# Substitutions in a minibinder against a Gulosibacter SRPBCC protein

Target, an SRPBCC domain-containing protein from Gulosibacter: MDIRERILALNIAARIDSDVEPPRLRMNFMTDGADPQTVWGYVTEPELLAAWSPNVPDRPLTSVGPAEARENPEDAPFSVEVLAVDPGKQLTHRWGYDLITWTITGDRLDRAMVLHELDAAAMYAAGWQVCFGVLAALLQGEQQPRIVGEDAFRVGWQELKERYDVEFARP

Starting design, a 70-residue minibinder: EFPAWARRLFREMEAHADSGSFSFSEFFFFLRRFREEAEENGASPEEVAAVKAALWGLIDRLLERYARRR

Here is the predicted structure of the unmutated complex.
């Protein structure tokens, strides 16, 4: 299956959780039997994150304390300070002043982010689904180059944004 | 007509877009900086709304420009 087809077909459970303040954008998908320790490595270790994520940290995100990340080497860094770690299970870190929580439950990977601008939700969800498609391929042992930034437009980002615009506009 | 903090934010965002690389992470950090700057400068709800509308318009124009390049 080509990567565009995988990205567009990835079964993401995405929702805006307004039961908390500020609201959260919650996304999850099934890792199809990937070892949870392998998944943990892909959300914490710089070399593994560099294979799929726009957030490449300067150190493993496995201990509380300051950390910085970049999308590309030439970009200005942003904070990914680690606030809490439950090894192999849950990581909470900053994304600038926002918070990201990753949770691994068996073969499900969950991402929650603070969402200050509701009308940006579809942009966030589309971008992360592109990245998750790459991660899903890597977890299945496939060779797949990282897709970030403007390359996302070649693999269905606009279609995903339109889907999420409709999905998130529902009452 | 926009306050100095908003004009700086618009200039920085446009410069990043013009550098030949579009980064979703940078757009998201600009949105966060907008909130922080508005709060630090005591922006009124009306000023916040006007600056936000201008910021969103700029984002839409940049996305349209980028889509045409593919």
């Amino acid at each position: 299956m080509d990567i565009r087809e995988r990205i567009l077909a990835l079964n993401i459970a995405a929702r805006i959780d307004s039961d908390v303040e500020p609201p959260r954008l919650r996304m999850n998908f099934m890792t199809d039997g990937a070892d949870p320790q392998t998944v943990w490595g892909y959300v914490t270790e710089p070399e593994l994150l560099a294979a799929w994520s726009p957030n490449v940290p300067d150190r493993p995100l496995t201990s509380v304390g300051p950390a910085e990340a970049r999308e590309n080497p030439e970009d200005a860094p942003f904070s990914v300070e680690v606030l809490a770690v439950d090894p192999g299970k849950q990581l909470t870190h900053r994304w600038g002043y926002d918070l990201i929580t990753w949770t691994i439950t068996g073969d499900r990977l969950d991402r929650a982010m603070v969402l200050h601008e509701l009308d940006a939700a579809a942009m966030y969800a589309a971008g992360w689904q592109v990245c998750f498609g790459v991660l899903a391929a890597l977890l299945q042992g496939e060779q797949q180059p990282r897709i970030v930034g403007e390359d996302a437009f070649r693999v269905g980002w606009q279609e995903l944004k339109e889907r999420y615009d409709v999905e998130f506009a529902r009452p | 007509e926009f306050p100095a903090w908003a004009r700086r934010l618009f200039r920085e965002m446009e410069a990043h877009a013009d550098s030949g690389s579009f980064s979703f992470s940078e757009f998201f950090f600009f949105l966060r900086r907008f909130r922080e700057e508005a709060e630090e400068n005591g922006a009124s709800p009306e000023e916040v709304a006007a600056v936000k509308a201008a910021l969103w318009g700029l984002i839409d124009r940049l996305l349209e420009r980028y889509a045409r390049r593919r």

Nothing here is measured experimentally; structures and binding effects alike are computational predictions.

The target site combines hydrophobic residues (W95, M123, Y124, F153, W157) with acidic ones (E71, D75, D98, E117, D119, E150). At the start, binder helix 2 sets F24 against target W157 and F28 against target W95, M123 and Y124. Binder helix 3 runs from K52, paired with target E117 and D119, to Y66 and R69, beside target F153 and E150. Each trial alters the working design, meaning the best binder so far.

## 1. W56Y and D60G

Given W56Y and D60G in helix 3, the model expects diminished binding. Binder W56 originally covers target D119, A120 and M123, while D60 has no lasting partner. The variant cannot be placed reliably, so its contacts are unknown. Glycine may destabilize the helix, but the two effects are not separated. Neither substitution is kept.

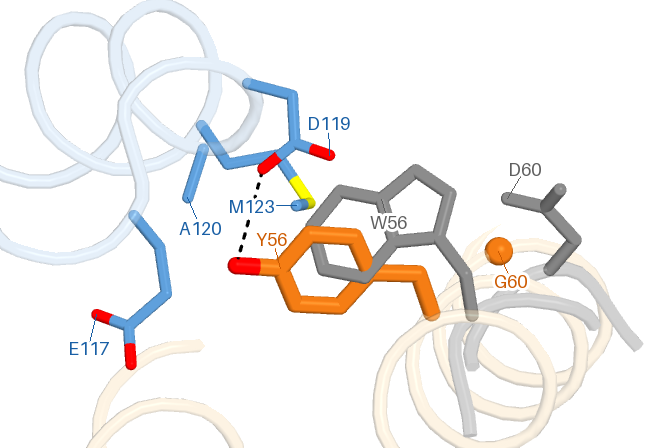
W56Y and D60G, with target E117, D119, A120 and M123; old side chains are gray, new ones orange and target residues blue. In every panel, a dashed line is a polar contact in that particular model; some don't hold up in repeat predictions, and the text doesn't count them.

## 2. W56Y and Y66F

W56Y and Y66F, both in helix 3, are evaluated together, and the predicted effect is neutral. Binder Y56 hydrogen-bonds to target D119 but gives up A120 and M123. Binder F66 keeps target F153 and adds E150, while binder R70 stops leaning on F153. Gains and losses may cancel, and the starting design stays.

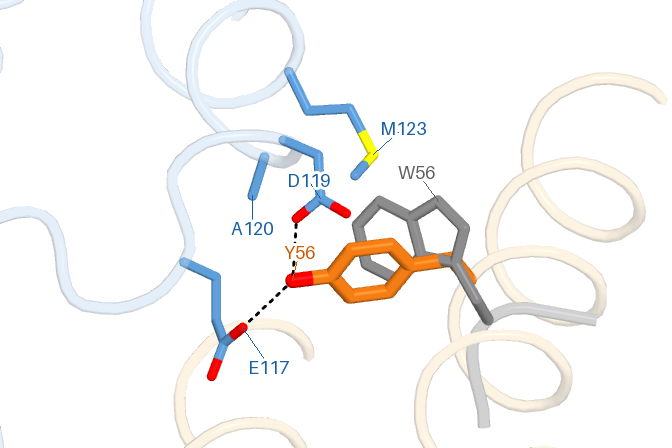
W56Y beside target E117, D119, A120 and M123.

## 3. E26K

With E26K in helix 2, the binder is predicted to outperform the working design. The glutamate has no stable contact, whereas the lysine forms a salt bridge with target D75. Reversing the charge plausibly suits this acidic loop. E26K is carried forward.

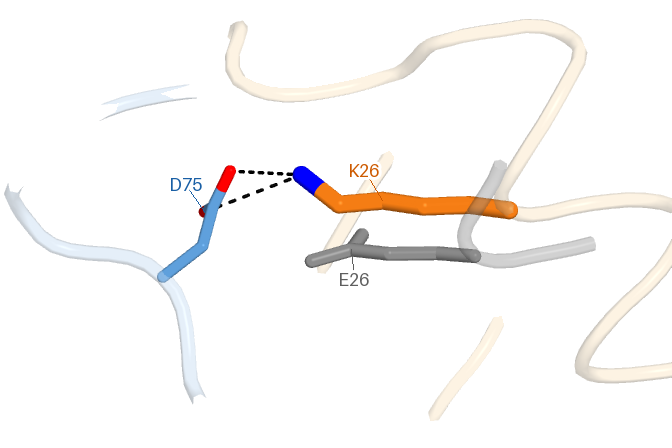
E26K beside target D75.

## 4. K52R and R70Q

Given K52R in helix 3 and R70Q at the C-terminus, the model expects improved binding. Binder R52 preserves the salt bridges to target E117 and D119. Binder R70 only grazes target R154, but Q70 hydrogen-bonds to it and rests against both it and F153.

Removing a positive charge near an arginine may help, though neither substitution is tested alone. Elsewhere, binder F28 gains target M113 and binder L31 gains E117, while the K26 bridge and W56's contact with target M123 lapse. Both substitutions are kept.

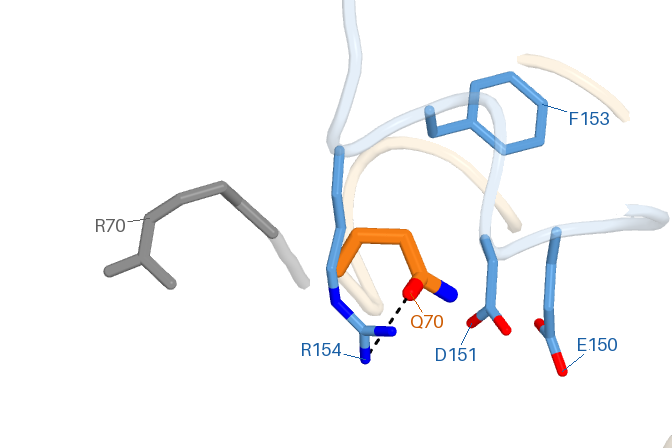
R70Q beside target E150, D151, F153 and R154.

## 5. S21Y

For the loop substitution S21Y, the computed call is neutral. Serine scarcely reaches target N72 and D75, and tyrosine hydrogen-bonds to both. Such bonds may do little more than replace bonds to water. The working design retains S21.

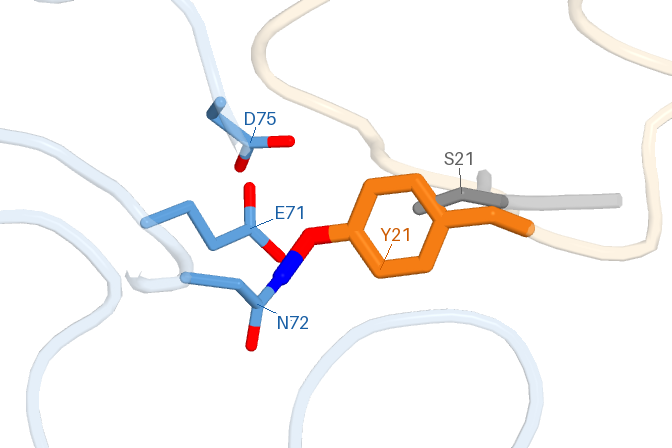
S21Y beside target E71, N72 and D75.

## 6. S23R and Y66W

With S23R in the loop and Y66W in helix 3, the binder is predicted to underperform the working design. Binder position 23 trades a hydrogen bond to target E71 for salt bridges with E71 and D75. Binder W66 meets target F153 as tyrosine does, but binder F22 loses target E150. Extra bulk at either position may outweigh the new charge pairs. Both are dropped.

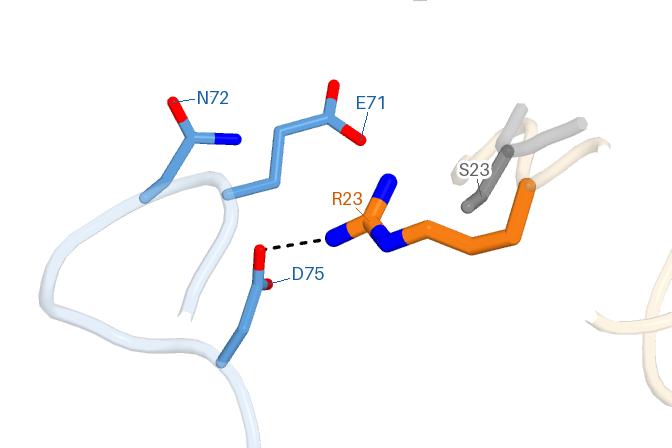
S23R beside target E71, N72 and D75.

## 7. F27Y and L63Y

Given F27Y in helix 2 and L63Y in helix 3, the model expects greatly diminished binding. In the working design, F27 lies against target M123 and L63 against target W157. The variant has no trustworthy placement to inspect. These hydrophobic contacts may tolerate hydroxyl groups or added bulk poorly. Neither substitution is kept.

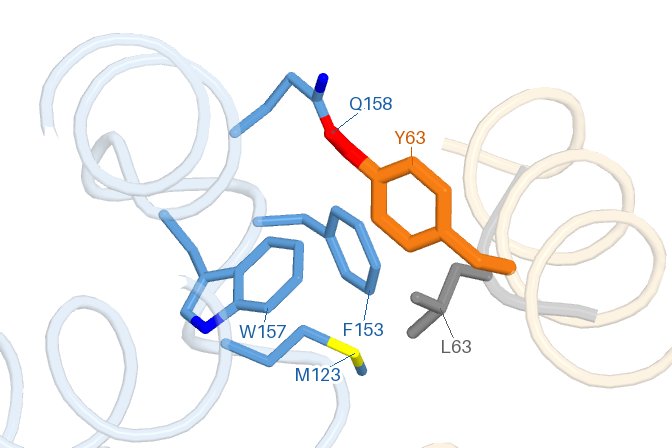
L63Y beside target M123, F153, W157 and Q158.

## 8. F29V and W56N

F29V in helix 2 and W56N in helix 3 are evaluated together, and the prediction is unfavorable. Binder position 29 loses target F78 and W95, and position 56 loses target D119 and A120. The smaller side chains probably leave too much surface uncovered, despite new salt bridges from binder K26 and R35. The pair is discarded.

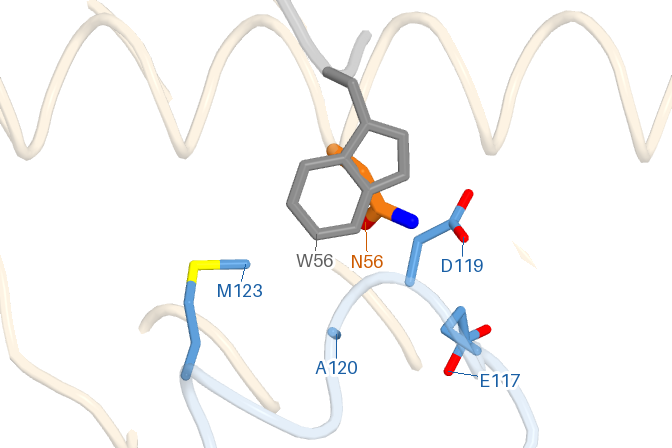
W56N beside target E117, D119, A120 and M123.

## 9. L31H and R69K

With L31H in helix 2 and R69K in helix 3, the modelled binder falls behind the working design. Binder H31 leaves target E117 to touch and hydrogen-bond with Y124, while K69 loses the salt bridge to target E150. The whole binder shifts, and its S23, F24 and F28 lose target E71, M123 and M113, respectively. These losses may exceed the gains of the new placement. Neither is kept.

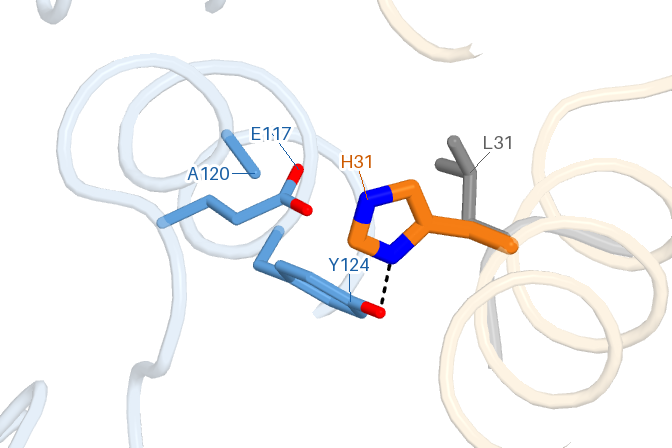
L31H beside target E117, A120 and Y124, with the old binder laid onto the new pose.

## 10. F27W

Given F27W in helix 2, the model expects essentially unaltered binding. Phenylalanine sits against target M123, whereas tryptophan only brushes M123 and Y124. Binder F24 moves from target M123 and W157 to G127 and W128, binder F22 gains a backbone hydrogen bond with target E150, and binder R52 loses target D119. The exchange appears even, and F27 stays.

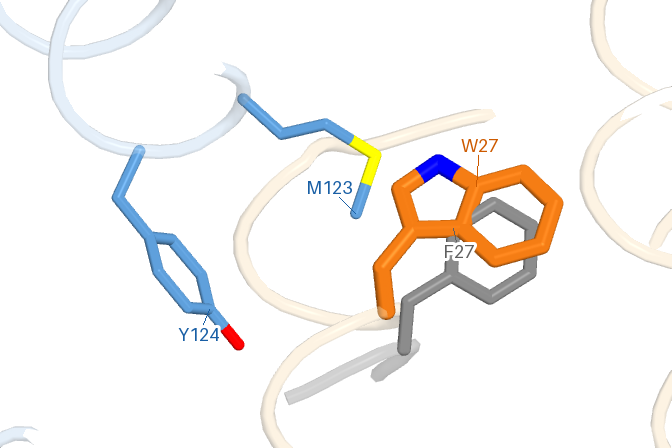
F27W beside target M123 and Y124.

## 11. R35L and W56Y

For R35L in helix 2 with W56Y in helix 3, the computed call is neutral. Leucine keeps arginine's contact with target H116, suggesting that this contact needs no charge. Binder Y56 retains target D119 and A120, adds M123 and hydrogen-bonds to E117. Binder R52 loses target D119 and binder F24 loses M123, perhaps offsetting this. The working design is unchanged.

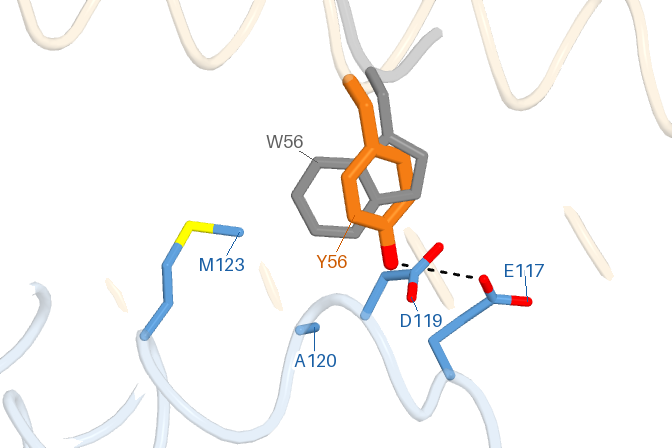
W56Y beside target E117, D119, A120 and M123.

## 12. S23L and F29H

With S23L in the loop and F29H in helix 2, the binder is predicted to roughly match the working design. Binder L23 replaces a hydrogen bond to target E71 with packing against E71 and G149. Binder H29 lets go of target F78 and W95. New bonds from binder K26 to target D75 and from the F22 backbone to target E150 may compensate. Neither is adopted.

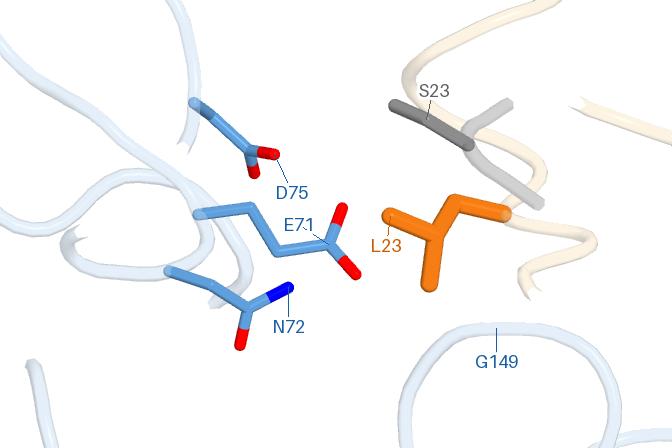
S23L beside target E71, N72, D75 and G149.

## 13. R35K and R52S

Given R35K in helix 2 and R52S in helix 3, the model expects about the same binding. Serine forfeits the salt bridges to target E117 and D119, while binder K35 moves from target H116 to pair with E117. A positive charge from either helix may serve this acidic patch. Both arginines stay.

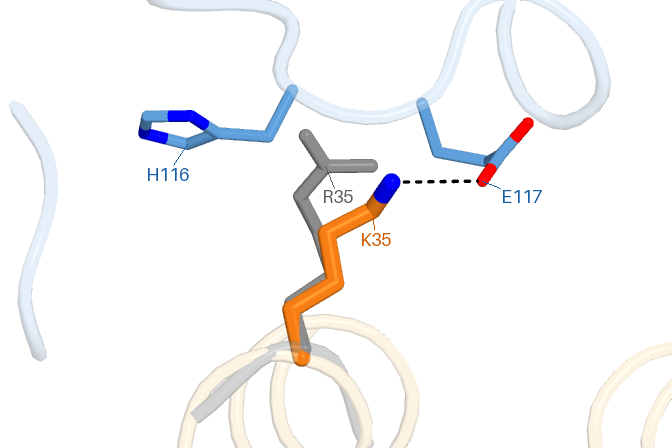
R35K beside target H116 and E117.

## 14. F22L and Y66F

F22L in the loop and Y66F in helix 3 are evaluated together, and the prediction is strongly favorable. Binder F22 touches target G149, E150 and F153; L22 keeps only E150, adding a backbone-to-backbone hydrogen bond. Binder F66 holds target F153 and gains E150. Binder F24 moves from target M123 and W157 to G127 and W128.

The smaller side chains may seat better together around target E150. However, the backbone bond and F24 shift also appear in trial 10, and the F66 contacts in trial 2, without net benefit, so contacts alone do not explain the size of the gain. Both are carried forward.

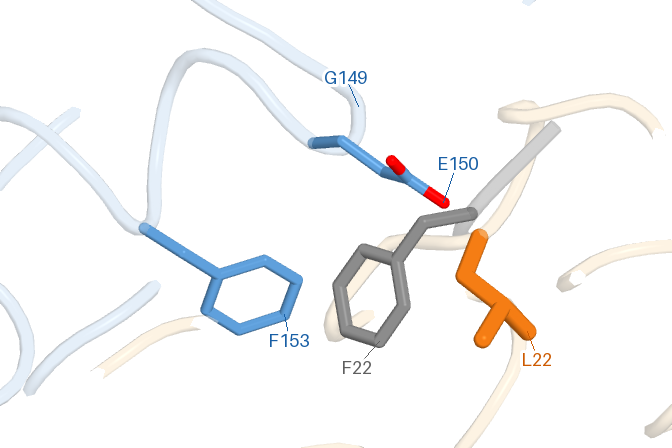
F22L beside target G149, E150 and F153.

## 15. S21R and W56Y

With S21R in the loop and W56Y in helix 3, the binder is predicted to fall far below the working design. Binder position 21 swaps a glancing contact with target E150 for one with E74, and Y56 keeps target D119 but loses A120. Binder L22 loses both its backbone bond and its packing with target E150. A disturbed loop may be responsible, though neither substitution is isolated. Both are dropped.

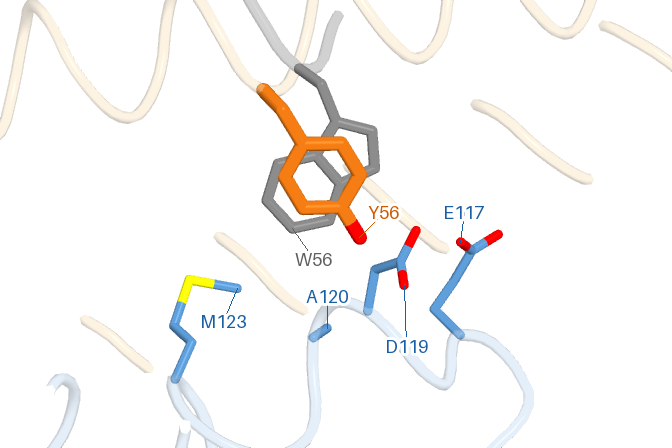
W56Y beside target E117, D119, A120 and M123.

## Final design

The best design carries F22L, E26K, K52R, Y66F and R70Q: EFPAWARRLFREMEAHADSGSLSFSKFFFFLRRFREEAEENGASPEEVAAVRAALWGLIDRLLERFARRQ

Its predicted binding is far better than that of the starting design, and its interface is modelled with confidence.

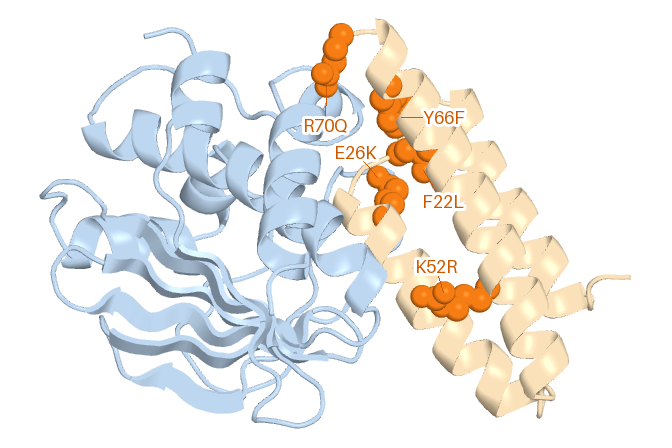
The final complex, with the target pale blue, the binder pale orange and side chains that differ from the start as orange spheres.

## What this target wants

The predictions favor an aromatic face on binder helix 2: F24 against target Y124, G127, W128 and C131; F27 against M123 and F153; F28 against W95, M113 and Y124; and F29 against F78 and W95. Binder helix 3 extends the hydrophobic surface with W56 at target D119 and A120, and L63 at F153 and W157. Around target E150, the favored combination is binder L22 with F66.

Positive side chains suit the acidic surroundings: binder K26 for target E71 and D75, R32 for D98, and R35 and R52 for the E117 and D119 patch. Only K26 is shown to help on its own. Near target R154, the predictions lean toward a neutral polar residue such as binder Q70.

The changes to avoid come from paired substitutions, so individual blame is uncertain. The predictions disfavor tyrosines at binder positions 27 and 63, shrinking 29 and 56 together, and H31 with K69, as well as the pairs containing glycine at 60 or arginine at 21 or 23. An added hydrogen bond or salt bridge does not reliably improve predicted binding, particularly when existing packing is lost.